# Fitting an antibody to a YtkA-like domain

An arginine on one strand of this target lies close to both chains of the starting antibody, pairing with a heavy-chain aspartate while facing a light-chain lysine. The target is a YtkA-like domain-containing protein from Gemmatimonadota, and the binder is an antibody Fv. Every structure and outcome here comes from prediction, with no binding measured.

Target: MTNRLPRGGRTLAATILGGALLAACGAAPRADITLRSDHFEFRVSSDPSPPRAREPIIYTVTVLDRNTRQLVDNGEGQIYATSIDRVNKYDSFTPGREAGTYTARLSYTTAGDWALGMRFRPDSTKPLEKVEWTQTVRAERPISERPAH

Starting antibody: VH: QVQLVQSGAEVKKPGASVKVSCRASGYTFTDHTISWVRQAPGQGLEWMGWIEPEYGFIDYSQKLQGRVTMTTDTSTNTVYMELRTLQSDDTAVYYCARGGESLIGISFGDGFDVWGQGTTVTVSS VL: DVVMTQSPLSLPVTLGQPASISCRSSQSLLHKNRKTYLNWFQQGPGQSPRRLIYKVSKRSSGVPDRFSGSGSGTDFTLKISRVEAEDVGVYYCMQELGSTYTFGGGTKVEIK

Here is the predicted structure of the unmutated complex.
Amino acid sequence: MTNRLPRGGRTLAATILGGALLAACGAAPRADITLRSDHFEFRVSSDPSPPRAREPIIYTVTVLDRNTRQLVDNGEGQIYATSIDRVNKYDSFTPGREAGTYTARLSYTTAGDWALGMRFRPDSTKPLEKVEWTQTVRAERPISERPAH
Amino acid sequence: QVQLVQSGAEVKKPGASVKVSCRASGYTFTDHTISWVRQAPGQGLEWMGWIEPEYGFIDYSQKLQGRVTMTTDTSTNTVYMELRTLQSDDTAVYYCARGGESLIGISFGDGFDVWGQGTTVTVSS
Amino acid sequence: DVVMTQSPLSLPVTLGQPASISCRSSQSLLHKNRKTYLNWFQQGPGQSPRRLIYKVSKRSSGVPDRFSGSGSGTDFTLKISRVEAEDVGVYYCMQELGSTYTFGGGTKVEIK
Repeated sequence: MTNRLPRGGRTLAATILGGALLAACGAAPRADITLRSDHFEFRVSSDPSPPRAREPIIYTVTVLDRNTRQLVDNGEGQIYATSIDRVNKYDSFTPGREAGTYTARLSYTTAGDWALGMRFRPDSTKPLEKVEWTQTVRAERPISERPAH
Repeated sequence: QVQLVQSGAEVKKPGASVKVSCRASGYTFTDHTISWVRQAPGQGLEWMGWIEPEYGFIDYSQKLQGRVTMTTDTSTNTVYMELRTLQSDDTAVYYCARGGESLIGISFGDGFDVWGQGTTVTVSS
Repeated sequence: DVVMTQSPLSLPVTLGQPASISCRSSQSLLHKNRKTYLNWFQQGPGQSPRRLIYKVSKRSSGVPDRFSGSGSGTDFTLKISRVEAEDVGVYYCMQELGSTYTFGGGTKVEIK
């Protein structure tokens, strides 16, 4: 599959300017957090950022091969979150509009710290690789202050 | 080398409970769900539910919700399925089967690659 | 719940001839990741089920290439290009799409 230039509104303009020279094939957008497994780098952002309770949260995940720095397209993965009260949220990756980019949606029931993780593989012949982190989820906003959907 | 070995046959009276075990070996136990599937004599396969052993996520078939409980023991790599309030139509062979790699039970569509040998449960008065 | 309907229920076949089994789901089995979660199993007499095919068309390890799967959306087919004696048994399709799974009712393949 042809790799497309990254889109995503926060493509690092400074990085693009630094590599303005067409860059940056394989460059990933700026991320709220970067995570690494044995073979992959995950660049993760959310909308809203930081996430808030009782609002839909859209995660965008860009996956790169750690050695080649190439985007990993056509993979499969999932994101999950568990609260201290053992409430579980999860979603499977949907292919994003850009190559190597995936989206998922979570909706947290409570504010506070949640244990997050992702599992990913580039195809069904490969093992899943896992990354985990803690996500602080902020209190819900009044409805009048939320983004329109 | 991946194996699922189940406990032996059981005979029960109506109203009792049965607890069947499924011991896993040859793979990292916490990386895969385990499903239970039963087959009444002369009938097809009926999925009962799955359990994810690292976080304890579970889902049961709607038909059995409220009567079935699945648990794990990660120290022995064993899954248990308990079916309560048995009736004669619960007479079946009960199989465990390994799900695909998943920490939270969400399938990637490649599960059920390894099955246990089956456990016959007979419910008779 | 997703209902899985197989046809025919019984399929007598002649050795060496092709066989075809149909499976229909009550809703699309296409996952949001663009993959389709339809599996096929074989159960020989007195045996545990064995997975033949997953994700519509991918053969499990050790499954002969005379078995093939096809289909999309709600309509799926398992084909055996040349039936052999060891192919007798009951064949099941299964959906693995949601958090709960369902099998088809089964198709019994027997030699004429």

Numbering runs sequentially along each chain. Each variant is built on, and compared with, the best design so far, called the incumbent.

## 1. Heavy-chain Tyr55Glu and Ile58Met

In CDR-H2, Tyr55 hydrogen-bonds to target Glu132, while Ile58 has no steady contact. What do glutamate and methionine do here?

Predicted affinity is about the same, and the incumbent stays. Glu55 forms a salt bridge with target Arg86, Met58 makes no lasting contact, and heavy-chain Glu54 loses its bridge to target Lys130. The gains and losses may cancel.

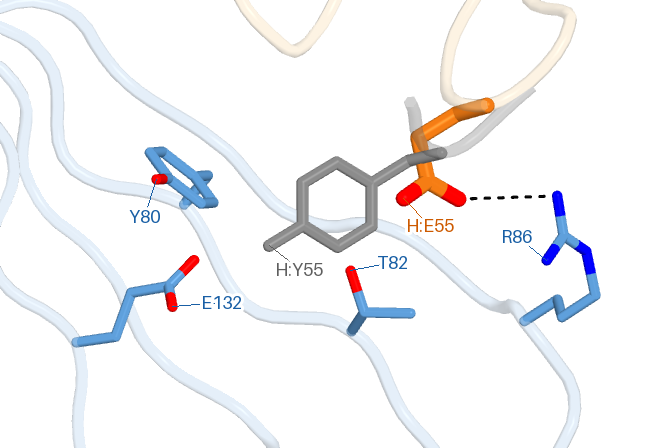
Heavy-chain Tyr55Glu near target Arg86 and Glu132, with the old side chain gray, the new one orange and target residues blue. Here and below, any dashes link polar atoms that lie close in one sampled model; the text follows the consensus of the predictions, so the two can differ.

## 2. Heavy-chain Tyr55Arg and Phe108Val

Tyr55 bonds to target Glu132, and Phe108 in CDR-H3 rests on target Glu76, Gly77, Gln78 and Leu128. How does an arginine fare alongside a small valine?

Computed binding goes down. Arg55 pairs with Glu132 and lies against target Tyr80, but Val108 packs only against target Arg121, and light-chain Lys35 loses its bridge to Glu76. Losing the ring's broad surface may outweigh the new charge pair.

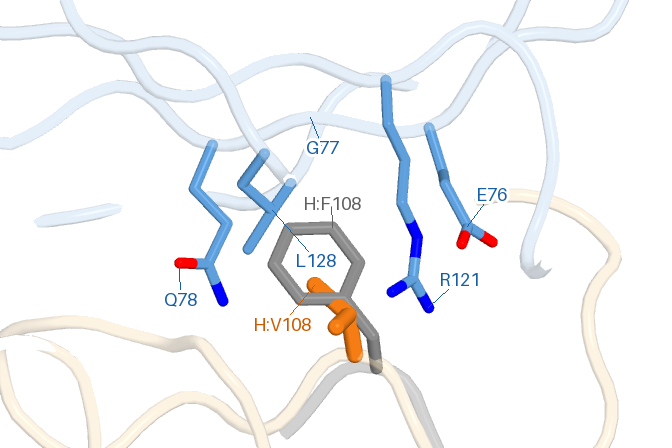
Heavy-chain Phe108Val with target Glu76, Gly77, Gln78, Arg121 and Leu128.

## 3. Heavy-chain Ser102Gly and light-chain Asn33Leu

Ser102 grazes target Gln78, Arg119 and Leu128, while Asn33 in CDR-L1 brushes target Glu76, Phe93 and Pro95. Do such faint contacts matter?

The variant comes out behind in the prediction. Its pose is too uncertain to read contacts from, so the cause stays open.

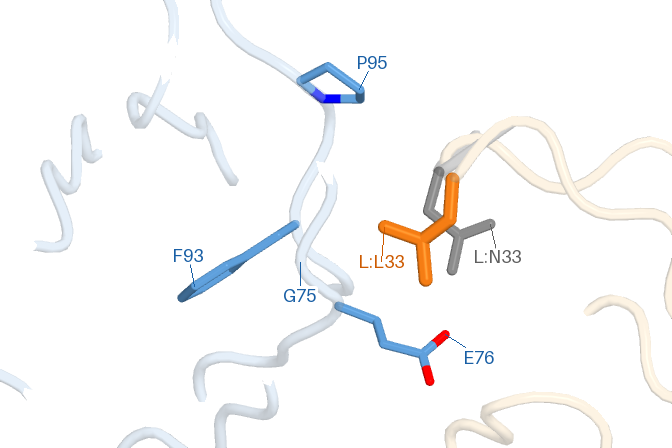
Light-chain Asn33Leu with target Glu76, Phe93 and Pro95.

## 4. Heavy-chain Ile106Val and light-chain Asn33Gly

Ile106 lies against target Gln78 and Tyr90 and bonds to Gln78 through its backbone, while Asn33 is only lightly engaged. What happens when both shrink?

Predicted affinity is lower. Val106 keeps the backbone bond but packs against target Ser92 instead, and Gly33 has no steady contact. Heavy-chain Phe57 reaches target Tyr80, yet polar links to target Arg119, Leu128 and Glu76 disappear. Either replacement could have disturbed the surrounding loops.

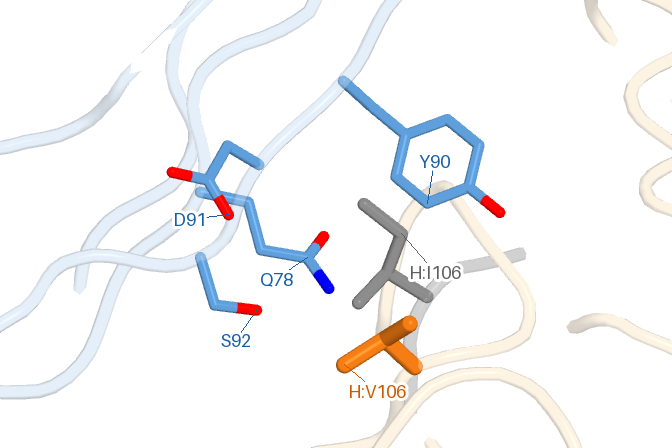
Heavy-chain Ile106Val with target Gln78, Tyr90 and Ser92.

## 5. Heavy-chain Ser102Glu and Phe108Trp

Ser102 sits near target Arg119, and Phe108 covers the target strand around Gly77. How are an added charge and a larger ring received?

The variant is expected to be a much weaker binder. No reliable pose emerges, so crowding by either larger side chain is only a guess.

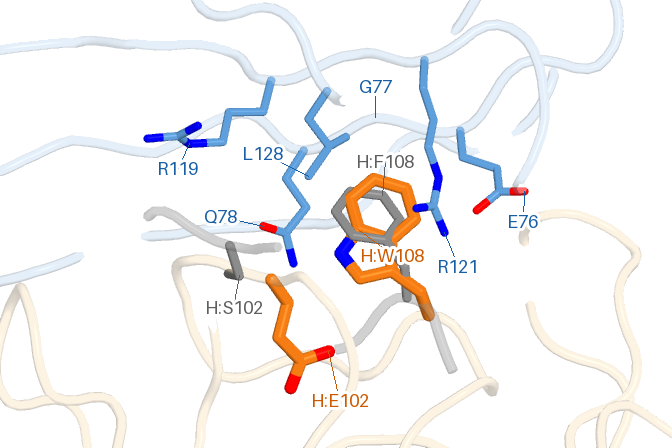
Heavy-chain Ser102Glu and Phe108Trp with target Gly77, Gln78, Arg119 and Arg121.

## 6. Heavy-chain Ile106Gly and light-chain Glu96Asp

Ile106 contacts target Gln78 and Tyr90, whereas Glu96 in CDR-L3 has no steady partner on the target. What follows from removing one side chain and shortening the other?

Computed binding goes up, and this variant becomes the incumbent. Neither new residue holds a target contact. In the heavy chain, Ile104 now makes the backbone bond to Gln78, Glu101 meets target Pro127 and Phe57 meets target Tyr80, although Asp31 loses its bridge to target Arg119. Glycine may let CDR-H3 settle differently, but the two replacements cannot be credited separately.

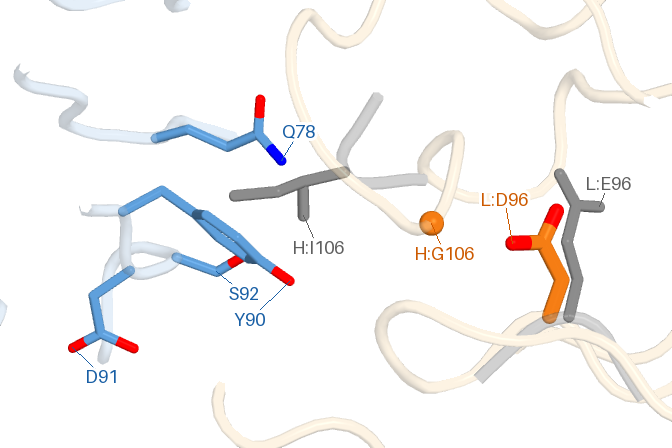
Heavy-chain Ile106Gly and light-chain Glu96Asp, with target Gln78, Tyr90 and Ser92.

## 7. Heavy-chain Ser102Pro

Ser102 now just brushes target Gln78 and Leu128. What does a rigid proline do here?

Predicted affinity is lower. Pro102 makes a backbone hydrogen bond to target Arg119, but heavy-chain Phe57 leaves target Tyr80. Proline may constrain the loop unfavorably, though the contacts give no clear explanation.

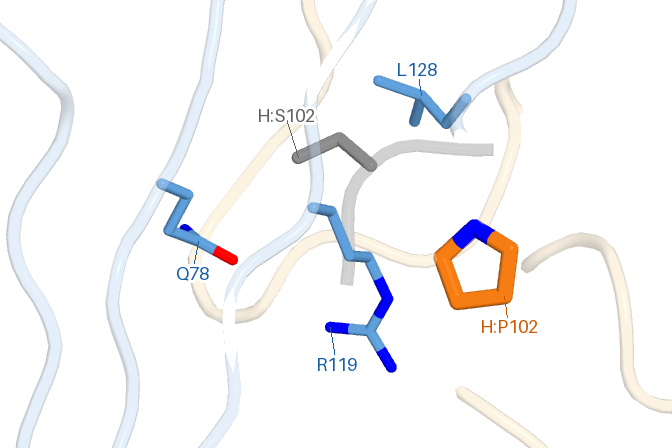
Heavy-chain Ser102Pro with target Gln78, Arg119 and Leu128.

## 8. Heavy-chain Phe57Ile

Phe57 in CDR-H2 leans on target Tyr80 and Asn88. How does a smaller, branched side chain compare?

It comes out ahead in the prediction and joins the incumbent. Ile57 only skims Asn88. Heavy-chain Glu101 gains a salt bridge to target Arg121, and heavy-chain Glu54 no longer sits beside the like-charged target Glu132. Heavy-chain Tyr55 leaves Tyr80, and light-chain Lys35 loses its bridge to target Glu76. Less bulk may allow better charge pairing overall.

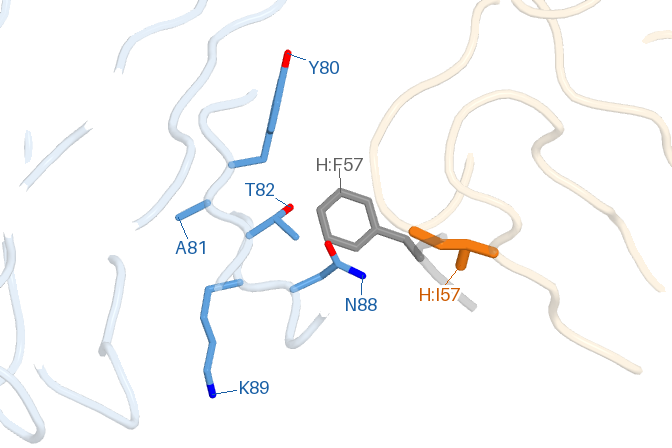
Heavy-chain Phe57Ile with target Tyr80 and Asn88.

## 9. Heavy-chain Tyr55Phe and Ile104Pro

Tyr55 bonds to target Glu132, while Ile104 rests on target Tyr80 and Tyr90 and bonds to target Gln78 through its backbone. What comes of removing a hydroxyl and a backbone NH?

Computed binding goes down sharply, and the pose shifts. Phe55 packs against Tyr80 and Glu132, but Pro104 hardly reaches Gln78 or Tyr90. New contacts form through CDR-H1 and CDR-H2, while CDR-H3 loses backbone-mediated bonds to target Arg119 and Leu128. Proline may unseat this loop, and the missing hydroxyl could also contribute.

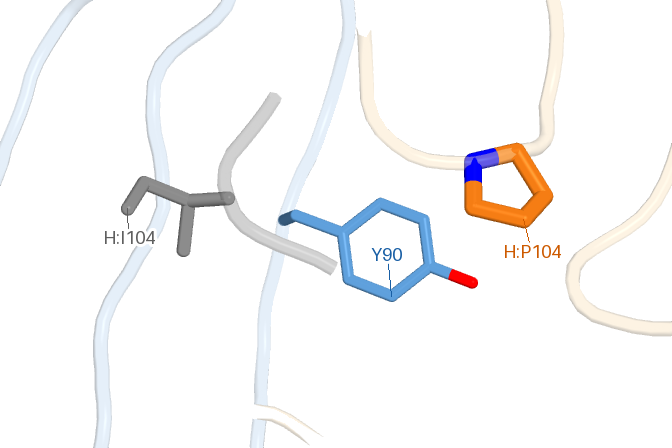
Heavy-chain Ile104Pro near target Tyr90, with the old binder laid onto the new pose.

## 10. Heavy-chain Phe108Leu

Phe108 now packs against target Glu76, Gly77 and Arg121. Is leucine's hydrophobic surface equivalent?

The variant is expected to be a weaker binder. Leu108 bonds to Arg121 through its backbone but loses the packing. At Glu76, light-chain Lys35 regains its bridge while light-chain Tyr37 loses a hydrogen bond. A flat ring probably fits better over glycine, which leaves the strand's backbone exposed.

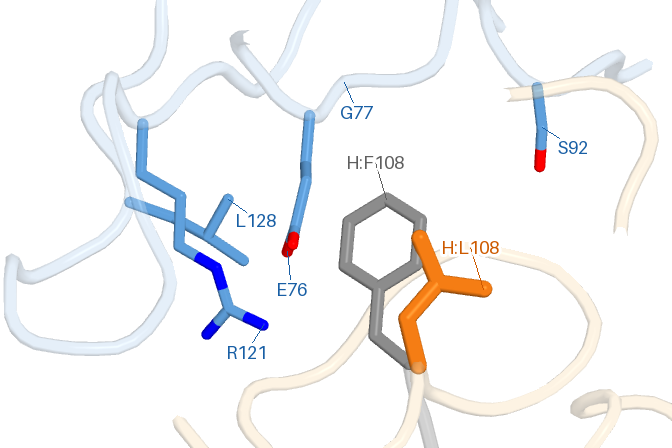
Heavy-chain Phe108Leu with target Glu76, Gly77 and Arg121.

## 11. Light-chain Gly98Gln

Gly98 in CDR-L3 makes no steady contact with the target. What does adding a side chain do?

Predicted affinity is far lower. Gln98 finds no target partner either, and light-chain Tyr37 loses its bond to target Glu76. That alone hardly explains the drop, so the loop may need glycine's small size or backbone freedom.

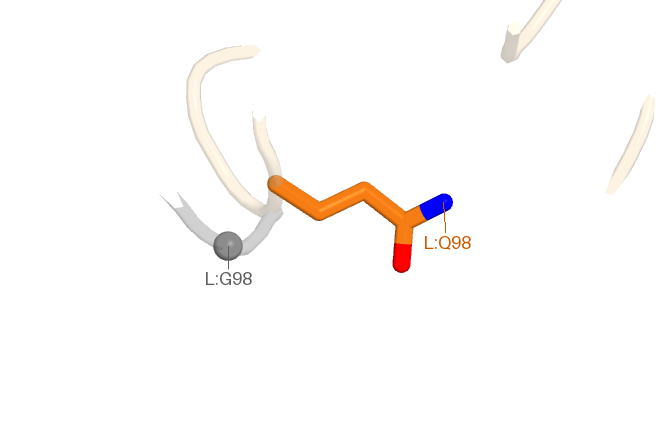
Light-chain Gly98Gln, with no target residue close enough to draw.

## 12. Heavy-chain Ile104Leu and Phe108Tyr

Ile104 lies on target Tyr80 and Tyr90, and Phe108 on target Glu76, Gly77 and Arg121. How do close chemical relatives perform?

They come out far behind in the prediction. Leu104 keeps the backbone bond to target Gln78 but loses both tyrosines. Tyr108 bonds to the Gly77 backbone yet stops packing against Arg121, which also loses its bridge to heavy-chain Glu101. Exact shape seems important at one or both positions.

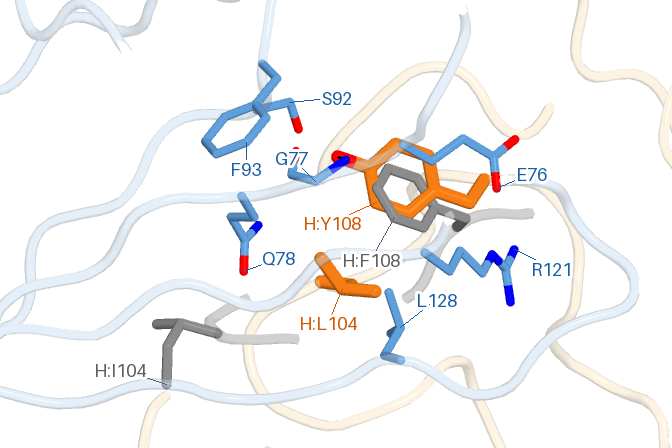
Heavy-chain Ile104Leu and Phe108Tyr with target Glu76, Gly77, Gln78 and Arg121.

## 13. Heavy-chain Ile57Tyr and Ser107Thr

Ile57 skims target Asn88, and Ser107 has no lasting contact. What does extra bulk bring?

Computed binding goes down. Tyr57 packs against Asn88, and Thr107 grazes target Arg121. This fits the result for phenylalanine at 57, suggesting that a ring is unhelpful there, although threonine may share the cost.

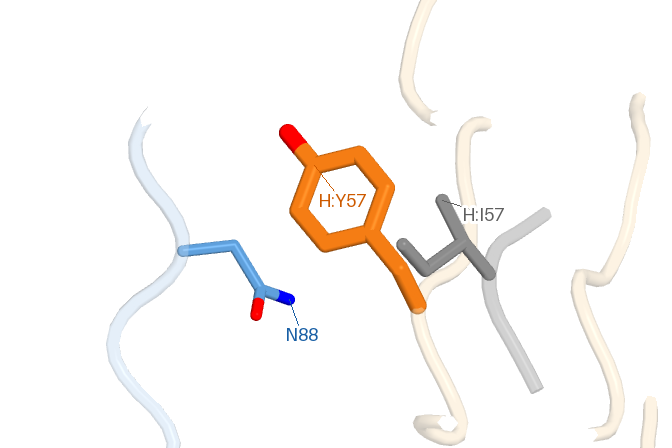
Heavy-chain Ile57Tyr with target Asn88.

## 14. Heavy-chain Glu101Met

Glu101 pairs with target Arg121, rests on target Pro127 and Leu128, and bonds to the Leu128 backbone. How does an uncharged side chain of similar length fare?

The variant is expected to be a much weaker binder. Of those contacts, Met101 keeps only the Leu128 packing, and heavy-chain Glu54 again approaches target Glu132. The carboxylate probably anchors CDR-H3 through polar bonds that methionine cannot replace.

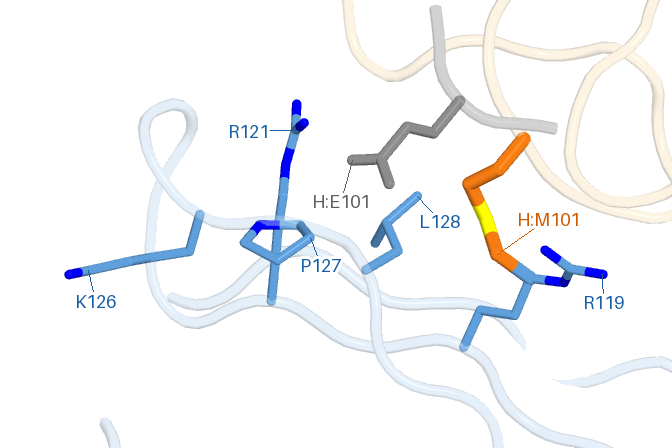
Heavy-chain Glu101Met with target Arg121, Pro127 and Leu128.

## 15. Heavy-chain Phe108Leu and Asp113Glu

Phe108 covers target Glu76, Gly77 and Arg121, while Asp113 at the base of CDR-H3 has no steady target contact. How do these replacements combine?

Predicted affinity is far lower. Leu108 only brushes Glu76 and Arg121, and Glu113 stays off the target. Some packing appears elsewhere, but heavy-chain Glu101 loses its bridge to Arg121. Leucine alone costs less, so Glu113 may add strain at the loop's base.

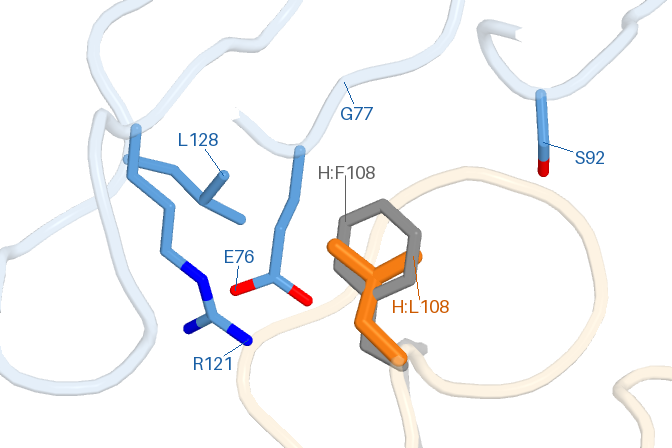
Heavy-chain Phe108Leu with target Glu76, Gly77 and Arg121.

## What the target asks of a binder

Variant 8 is the best overall, carrying heavy-chain Phe57Ile and Ile106Gly and light-chain Glu96Asp. Its predicted affinity is far higher than the starting antibody's, with moderate confidence in the modelled interface.

Final antibody: VH: QVQLVQSGAEVKKPGASVKVSCRASGYTFTDHTISWVRQAPGQGLEWMGWIEPEYGIIDYSQKLQGRVTMTTDTSTNTVYMELRTLQSDDTAVYYCARGGESLIGGSFGDGFDVWGQGTTVTVSS VL: DVVMTQSPLSLPVTLGQPASISCRSSQSLLHKNRKTYLNWFQQGPGQSPRRLIYKVSKRSSGVPDRFSGSGSGTDFTLKISRVEAEDVGVYYCMQDLGSTYTFGGGTKVEIK

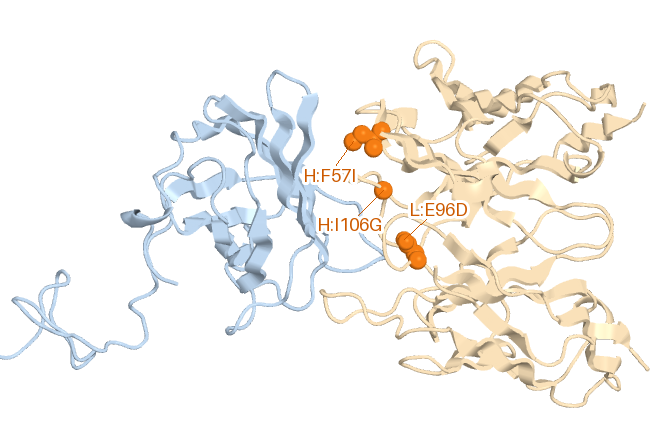
The final complex, with the target pale blue, the binder pale orange and side chains that differ from the start as orange spheres.

The predictions favor an interface centered on heavy-chain CDR-H3. Glu101 supplies an acid for target Arg121 and the Leu128 backbone, and Phe108 lays a flat ring over target Glu76 and Gly77. Ile104 fits against target Tyr80 and Tyr90 and bonds to Gln78, though it is never tested alone.

Complementary charges surround this core in the model. Heavy-chain Glu54 meets target Arg119 and Lys130, and heavy-chain Asp110 meets Arg121. Light-chain Lys32 and Lys55 pair with target Asp91 and Glu76, respectively.

The predictions also favor isoleucine over a ring at heavy-chain 57, glycine at light-chain 98, and glycine at heavy-chain 106 together with light-chain Asp96. They argue against neutralizing heavy-chain Glu101, replacing heavy-chain Phe108, or putting proline at heavy-chain 102 and probably 104. Added contacts alone are a poor guide, since both predicted improvements come with smaller side chains and changed contacts elsewhere.